The target is UPF0235 protein ENQ64_17640 from a Betaproteobacteria bacterium.

Target sequence: MTGEKTDSRTRAAADLPAWVSAVAAGTELALHIQPGARRSAVLGVHAGRLKVAIQSPPVEGRANGALVEFLAAALKVPRRQIALVAGERSRDKRVELRGVDPDTVARVLAPPDGTE

Starting binder sequence: PTIEIIDPYDEDIEDFYRRAVRRVRRARRRYGPDVGRIRVRYFDEDGEFINEWNAYIDENGEVVFEQ

In silico complex, binder last:
Amino acid sequence: MTGEKTDSRTRAAADLPAWVSAVAAGTELALHIQPGARRSAVLGVHAGRLKVAIQSPPVEGRANGALVEFLAAALKVPRRQIALVAGERSRDKRVELRGVDPDTVARVLAPPDGTE
Amino acid sequence: PTIEIIDPYDEDIEDFYRRAVRRVRRARRRYGPDVGRIRVRYFDEDGEFINEWNAYIDENGEVVFEQ
């Protein structure tokens, strides 16, 4: 009678930061965007969201495209795998990363901690 | 001349951009055509400096931001 033992090794993703969620299509990010910055960069965590500075001129319609380009470059994925699913006009955005592993996203986009 | 713009945490991004354009046009009217470029400094609601740009009105009457 030993067939009831549950494999406890299927708990990946349990340690994801608050700004990363595993979803059926891949990964979802919760972001707070600072537009018009000098350089695109991950700045830290703010209110449970990953704060991301986006280099763009302060011109209507440019921040979302620049965000997608930044994420595509940082994660090395094509732009078609990146979808803005909420917050098109808002600084608080949710982005879906299709076919991208949540643990990889969390590692690659991790803000600097302890290094300033 | 220099204008300072607060970038509020919750303002719609596009409304923020439109407000920035209005501020530059107002400054251009106030200081006249000789002003050339207007220095625009952006700060967040916590007072943290975000960026600065040089703004001017181009030949098509549109506000352009450049560094």
């Amino acid at each position: 009678m030993t067939g009831e033992k549950t494999d406890s090794r299927t708990r990946a993703a349990a340690d994801l930061p608050a700004w990363v969620s595993a979803v059926a299509a891949g990964t979802e990010l919760a972001l707070h965007i600072q537009p018009g910055a000098r350089r695109s960069a991950v700045l830290g965590v703010h209110a449970g969201r990953l704060k991301v500075a986006i280099q763009s001129p302060p011109v209507e319609g440019r921040a979302n495209g620049a965000l997608v380009e930044f994420l595509a470059a940082a994660l090395k994925v094509p732009r078609r795998q990146i979808a803005l699913v909420a917050g098109e006009r808002s600084r608080d955005k949710r982005v879906e990363l299709r076919g991208v592993d949540p643990d990889t996203v969390a590692r690659v986009l991790a803000p600097p901690d302890g290094t300033e | 001349p220099t204008i300072e713009i607060i970038d509020p945490y919750d303002e719609d991004i596009e409304d923020f951009y439109r407000r920035a354009v209005r501020r530059v046009r107002r400054a251009r009217r106030r200081y006249g055509p000789d002003v050339g470029r207007i220095r625009v400094r952006y700060f967040d609601e916590d007072g943290e400096f975000i960026n600065e740009w040089n703004a001017y009105i181009d030949e098509n009457g549109e506000v352009v931001f450049e560094q």

All structures here are modeled, so every effect on binding is a prediction rather than a measurement.

## Design 1: Y9L and I50G

The binder edits Y9L and I50G leave the prediction essentially unchanged. Leucine replaces an aromatic ring in a loop, and glycine removes a side chain from the third strand. Neither sequence settles into a reliable position on the target, so no contacts can be compared. The starting binder remains the template, the best design so far.

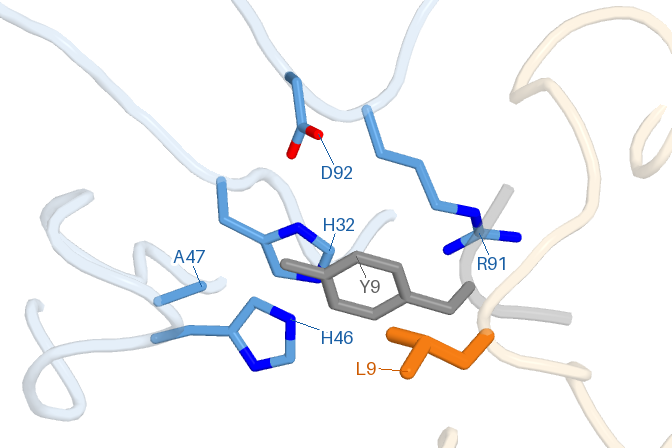
Binder edit Y9L with target H32, H46 and R91, showing the old side chain in gray, the new one in orange and target residues in blue. Dashes in these pictures mark polar contacts in a single prediction; the discussion ignores those that don't recur across predictions.

## Design 2: Y9F and E11L

With Y9F and E11L, the binder is about as likely to bind as the template, by the model. Its loop loses a hydroxyl and a negative charge, but the greasier version still has no clear docking position. Neither edit is kept.

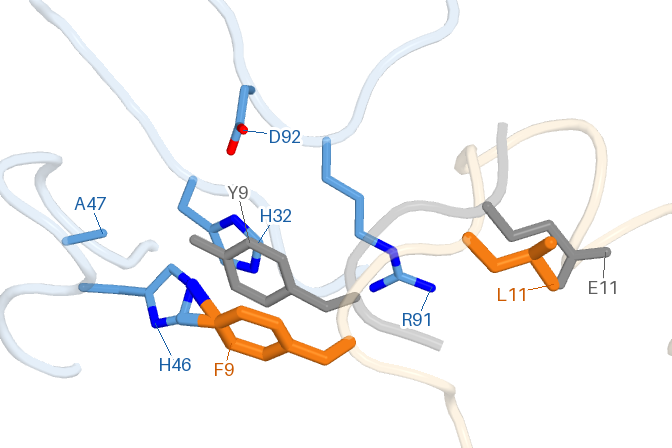
Y9F and E11L with target H32, H46 and R91.

## Design 3: I50T

I50T is disfavored by the calculation and is dropped. Threonine keeps the branched shape that suits a strand but is smaller and polar. No trustworthy contacts explain the result, and lost bulk alone is a poor explanation, since glycine here brings no net penalty in design 1.

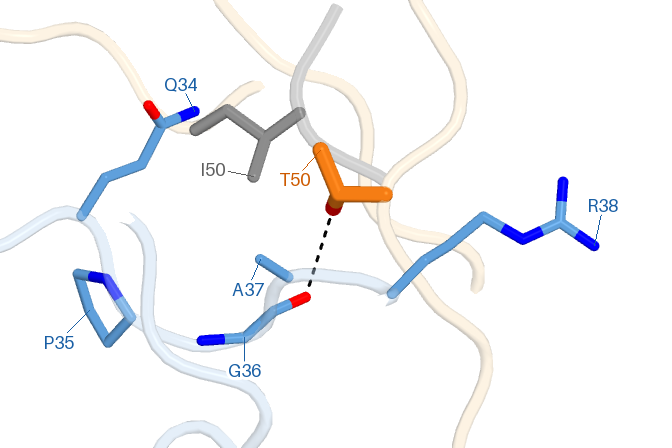
I50T with target Q34, A37 and R38.

## Design 4: D7W and W53Y

Together, D7W and W53Y come out behind in the prediction. The binder trades a loop acid for a bulky ring and takes a smaller aromatic in its third strand. Its placement stays uncertain, so the cause is unclear, and the template stands.

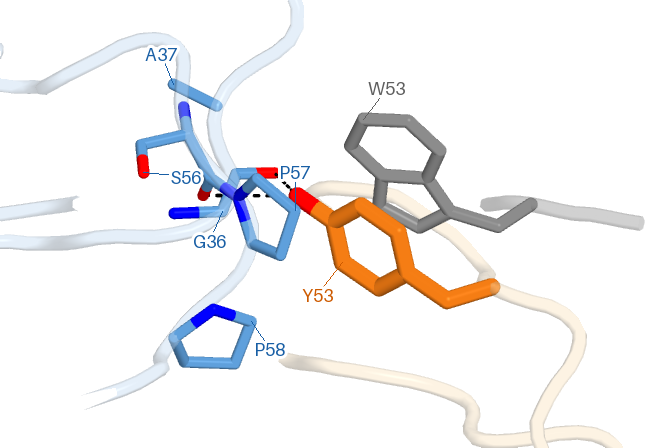
W53Y with target G36, P57 and P58.

## Design 5: D7Q and W53Y

Pairing D7Q with W53Y also makes the binder less likely to bind, by the model. Designs 4 and 5 both remove the charge at binder position 7 and shrink the ring at 53, so either change could be responsible. No dependable complex emerges to settle the question, and both edits are discarded.

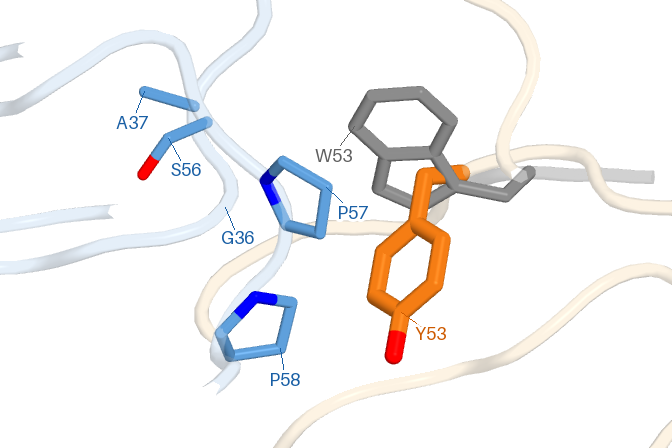
W53Y with target S56, P57 and P58.

## Design 6: E14L

The calculation is indifferent to E14L. Leucine suits the binder's first helix and removes a charge, but the model still cannot place the binder with confidence. The template keeps E14.

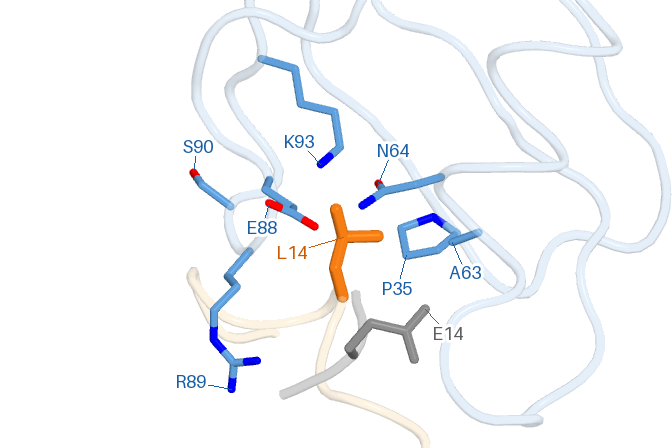
E14L with target P35, R89 and K93, the old binder laid onto the new pose.

## Design 7: I13F and R18L

I13F with R18L comes out level with the template in the prediction. An aromatic ring and a leucine make the binder's first helix more hydrophobic without giving it a defined site on the target. Neither is carried forward.

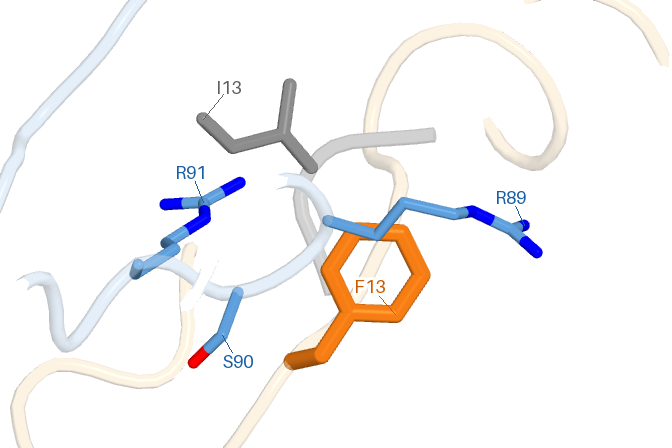
I13F with target R89, S90 and R91, the old binder laid onto the new pose.

## Design 8: Y9F

On its own, Y9F has no clear predicted effect. It removes only the tyrosine hydroxyl, and with the docking unresolved, this says little about what the position needs. The template retains Y9.

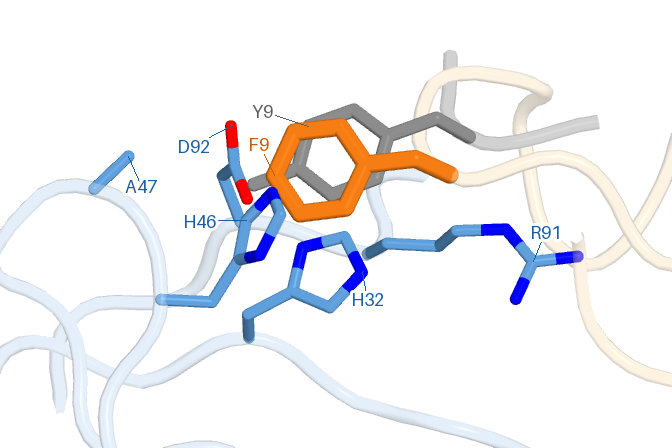
Y9F with target H32, H46 and R91.

## Design 9: I13Y and I50V

The combination of I13Y and I50V is neither favored nor disfavored by the calculation. The binder gains a ring on its helix and loses a methylene from its third strand, yet no convincing interface forms. The template is unchanged.

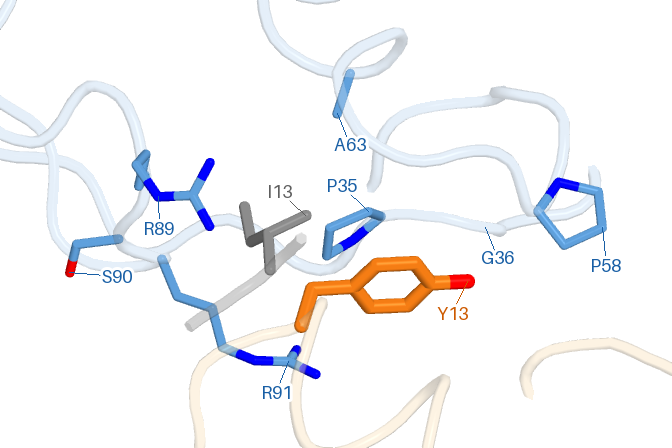
I13Y with target P35, S90 and R91.

## Design 10: Y9Q, D12N, E14N and Y17L

Y9Q, D12N, E14N and Y17L together leave the binder about as likely to bind, by the model. Acids become neutral amides and the tyrosines at 9 and 17 lose their rings, but the binding mode remains undefined. None of these edits is retained.

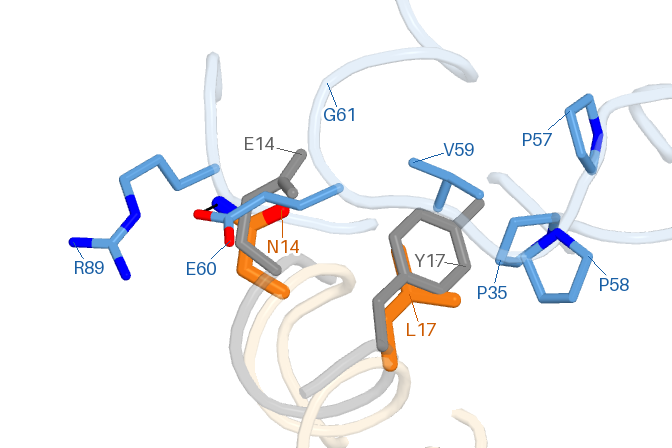
Y17L and E14N with target P58, E60 and R89.

## Design 11: I3V and A20I

I3V and A20I are predicted to stabilize the complex, and this design becomes the template. The binder now takes a defined position. Its V3, in the first strand, makes no lasting target contact, while I20, on the first helix, just grazes target P58.

Isoleucine reaches farther than alanine and is a suitable nonpolar partner for a proline ring. So light a touch hardly explains the gain, however. Altered packing within the binder may contribute, and neither edit is tested alone.

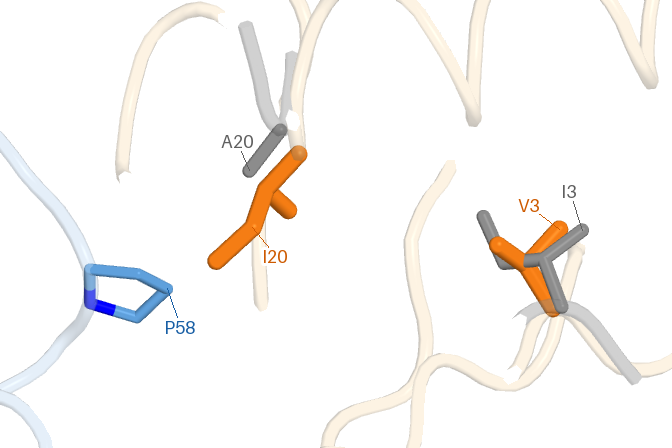
A20I and I3V, with target P58.

## Design 12: P8R

P8R comes out ahead in the prediction and joins the template. Binder P8 only brushes target R91, whereas R8 hydrogen-bonds to it through the binder backbone. Replacing proline frees the loop from a rigid ring, so the benefit plausibly comes from backbone geometry rather than the new charge.

Other contacts shift too. Binder F16 now packs against target P35, and binder W53 against target G36. Binder Y42 moves its hydrogen bond from the backbone of target G36 to that of P35, while binder Y9 loses its hydrogen bond to target H32.

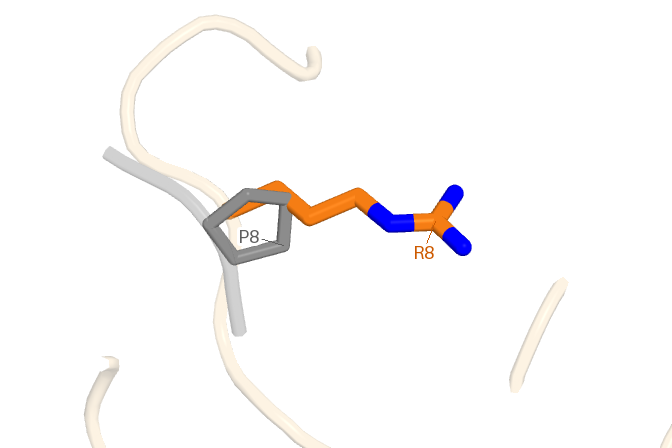
P8R, with no target residue near enough to be drawn.

## Design 13: Y9F, E11D, F16Y and R18K

Y9F, E11D, F16Y and R18K are together predicted to destabilize the complex, so the template stays. Binder F9 rests against target H32 and H46 as tyrosine does, and D11 preserves the backbone hydrogen bond to target R91. Binder Y16 keeps the contact with target P35, extends to G36 and P58, and hydrogen-bonds to the P57 backbone. Binder K18 has no persistent target contact, whereas R18 sits near the like-charged target R89.

These changes look harmless or helpful and do not explain the loss. Elsewhere, binder Y42 gives up its bond to the target P35 backbone, and binder I13 shifts from target S90 to R89 and K93, but no single cause can be assigned.

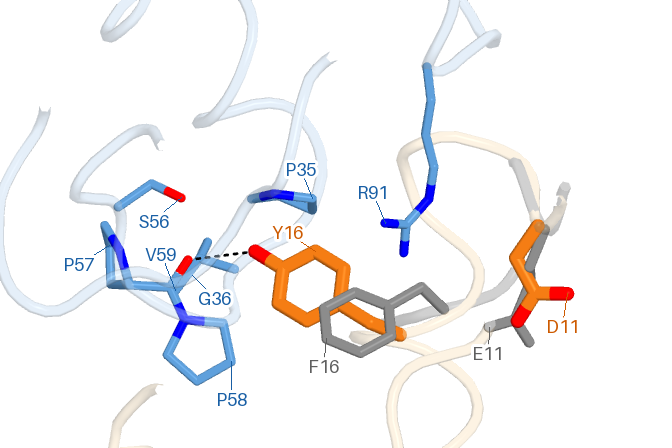
F16Y and E11D with target P35, P57, P58 and R91.

## Design 14: R37Y

R37Y makes no appreciable difference to the prediction and is not kept. Neither side chain at this binder loop position engages the target consistently. Binder Y17 gains a hydrogen bond to the target G36 backbone, and binder R18 a salt bridge with target E60. Meanwhile, binder Y9 and Y17 lose their packing on target H32 and E60, respectively, so these indirect changes may cancel.

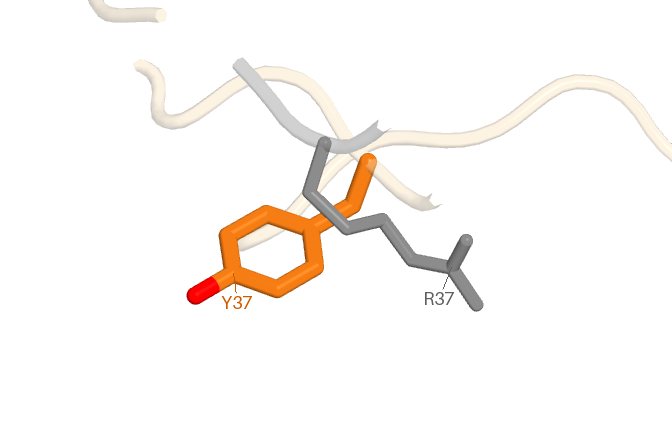
R37Y, with no target residue within drawing range.

## Design 15: E14R, D15Y, N51E and F65L

With E14R, D15Y, N51E and F65L, the binder is far less likely to bind, by the model, and its defined placement disappears. In the template, binder N51 hydrogen-bonds to the backbone of target G36 and A37 and packs against A37 and R38. Glutamate is longer and lacks asparagine's side-chain hydrogen-bond donor, so it may not fit this role. Binder F65 covers target P58, which leucine may do less well.

Binder D15 has no regular target contact, and E14 lies against the like-charged target E60. Arginine could relieve that repulsion, but any benefit is hidden in this combination. No edit can be blamed alone, and all are dropped.

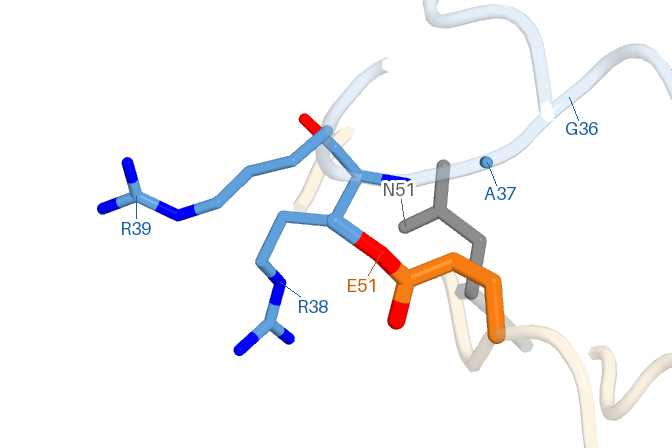
N51E with target G36, A37 and R38.

## Design 16: V21H

V21H comes out even with the template in the prediction and is not adopted here. Binder V21, on the first helix, has no sustained target contact, while histidine hydrogen-bonds to the backbone of target P58. Such a bond may only repay the cost of displacing water.

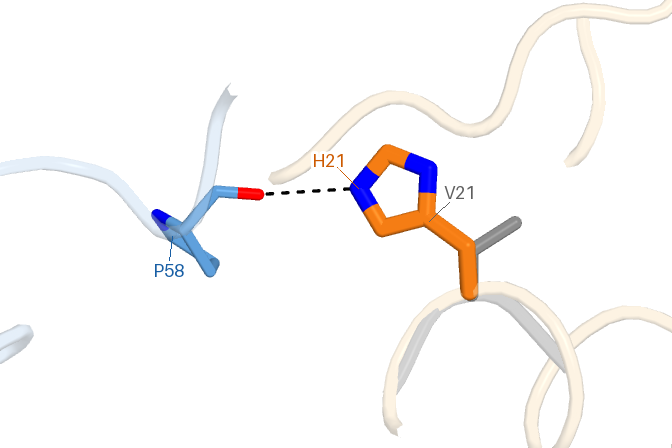
V21H with target P58.

## Design 17: I5L, Y9E, V21H and D58N

I5L, Y9E, V21H and D58N are favored by the calculation, and all are carried forward. Binder E9 keeps tyrosine's packing against target H32 and H46, and adds a hydrogen bond to H32 and a salt bridge with K51. A carboxylate suits this patch of histidines and lysine. Binder H21 again bonds to the target P58 backbone, while binder positions 5 and 58 form no stable target contact before or after.

Binder I20 now packs against target P58, and binder F65 reaches target V59. Binder Y42 returns to the target G36 backbone, while binder F16 and W53 leave target P35 and G36, respectively. Since V21H alone is neutral, Y9E is a plausible source of the gain, though it is not isolated.

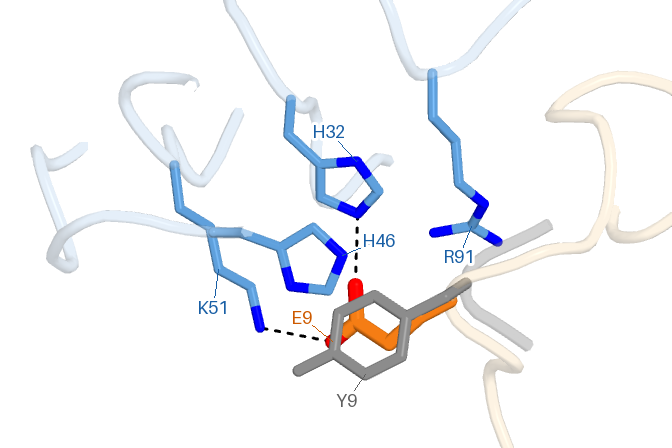
Y9E with target H32, H46, K51 and R91.

## The resulting binder

Design 17 is the best overall. It carries I3V, I5L, P8R, Y9E, A20I, V21H and D58N, has a confidently modeled interface, and is far more likely to bind than the starting sequence, by the model.

Final binder sequence: PTVELIDREDEDIEDFYRRIHRRVRRARRRYGPDVGRIRVRYFDEDGEFINEWNAYINENGEVVFEQ

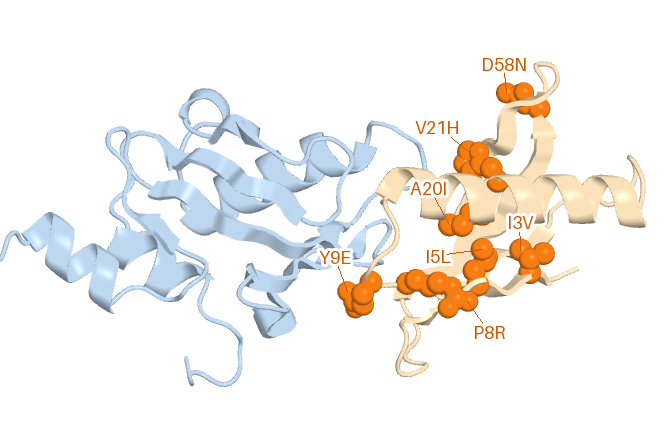
The final complex, with the target in pale blue, the binder in pale orange and side chains that differ from the start as orange spheres.

## What the target wants

The predictions favor nonpolar and aromatic side chains over the target's proline-rich loops. Binder Y17, I20, W53 and F65 gather around target P58, while binder I13 covers target I33, P35, S90 and R91. Along target Q34 to R38, binder F49 and I50 supply packing, and binder Y42 and N51 supply polar groups that bond to the backbone.

Acids meet the target's basic residues in the favored model: binder D7 pairs with target R91, E9 with K51, and E14 with R89, despite the nearby target E60. The binder backbone at 8 and 11 also bonds to target R91, and arginine is preferred to proline at 8.

The predictions argue against threonine at binder position 50, at least in the starting sequence. They also discourage replacing D7 and W53 together, or N51 and F65 alongside E14 and D15, although individual effects are unresolved. Extra hydrophobicity or an added hydrogen bond does not by itself ensure a predicted gain.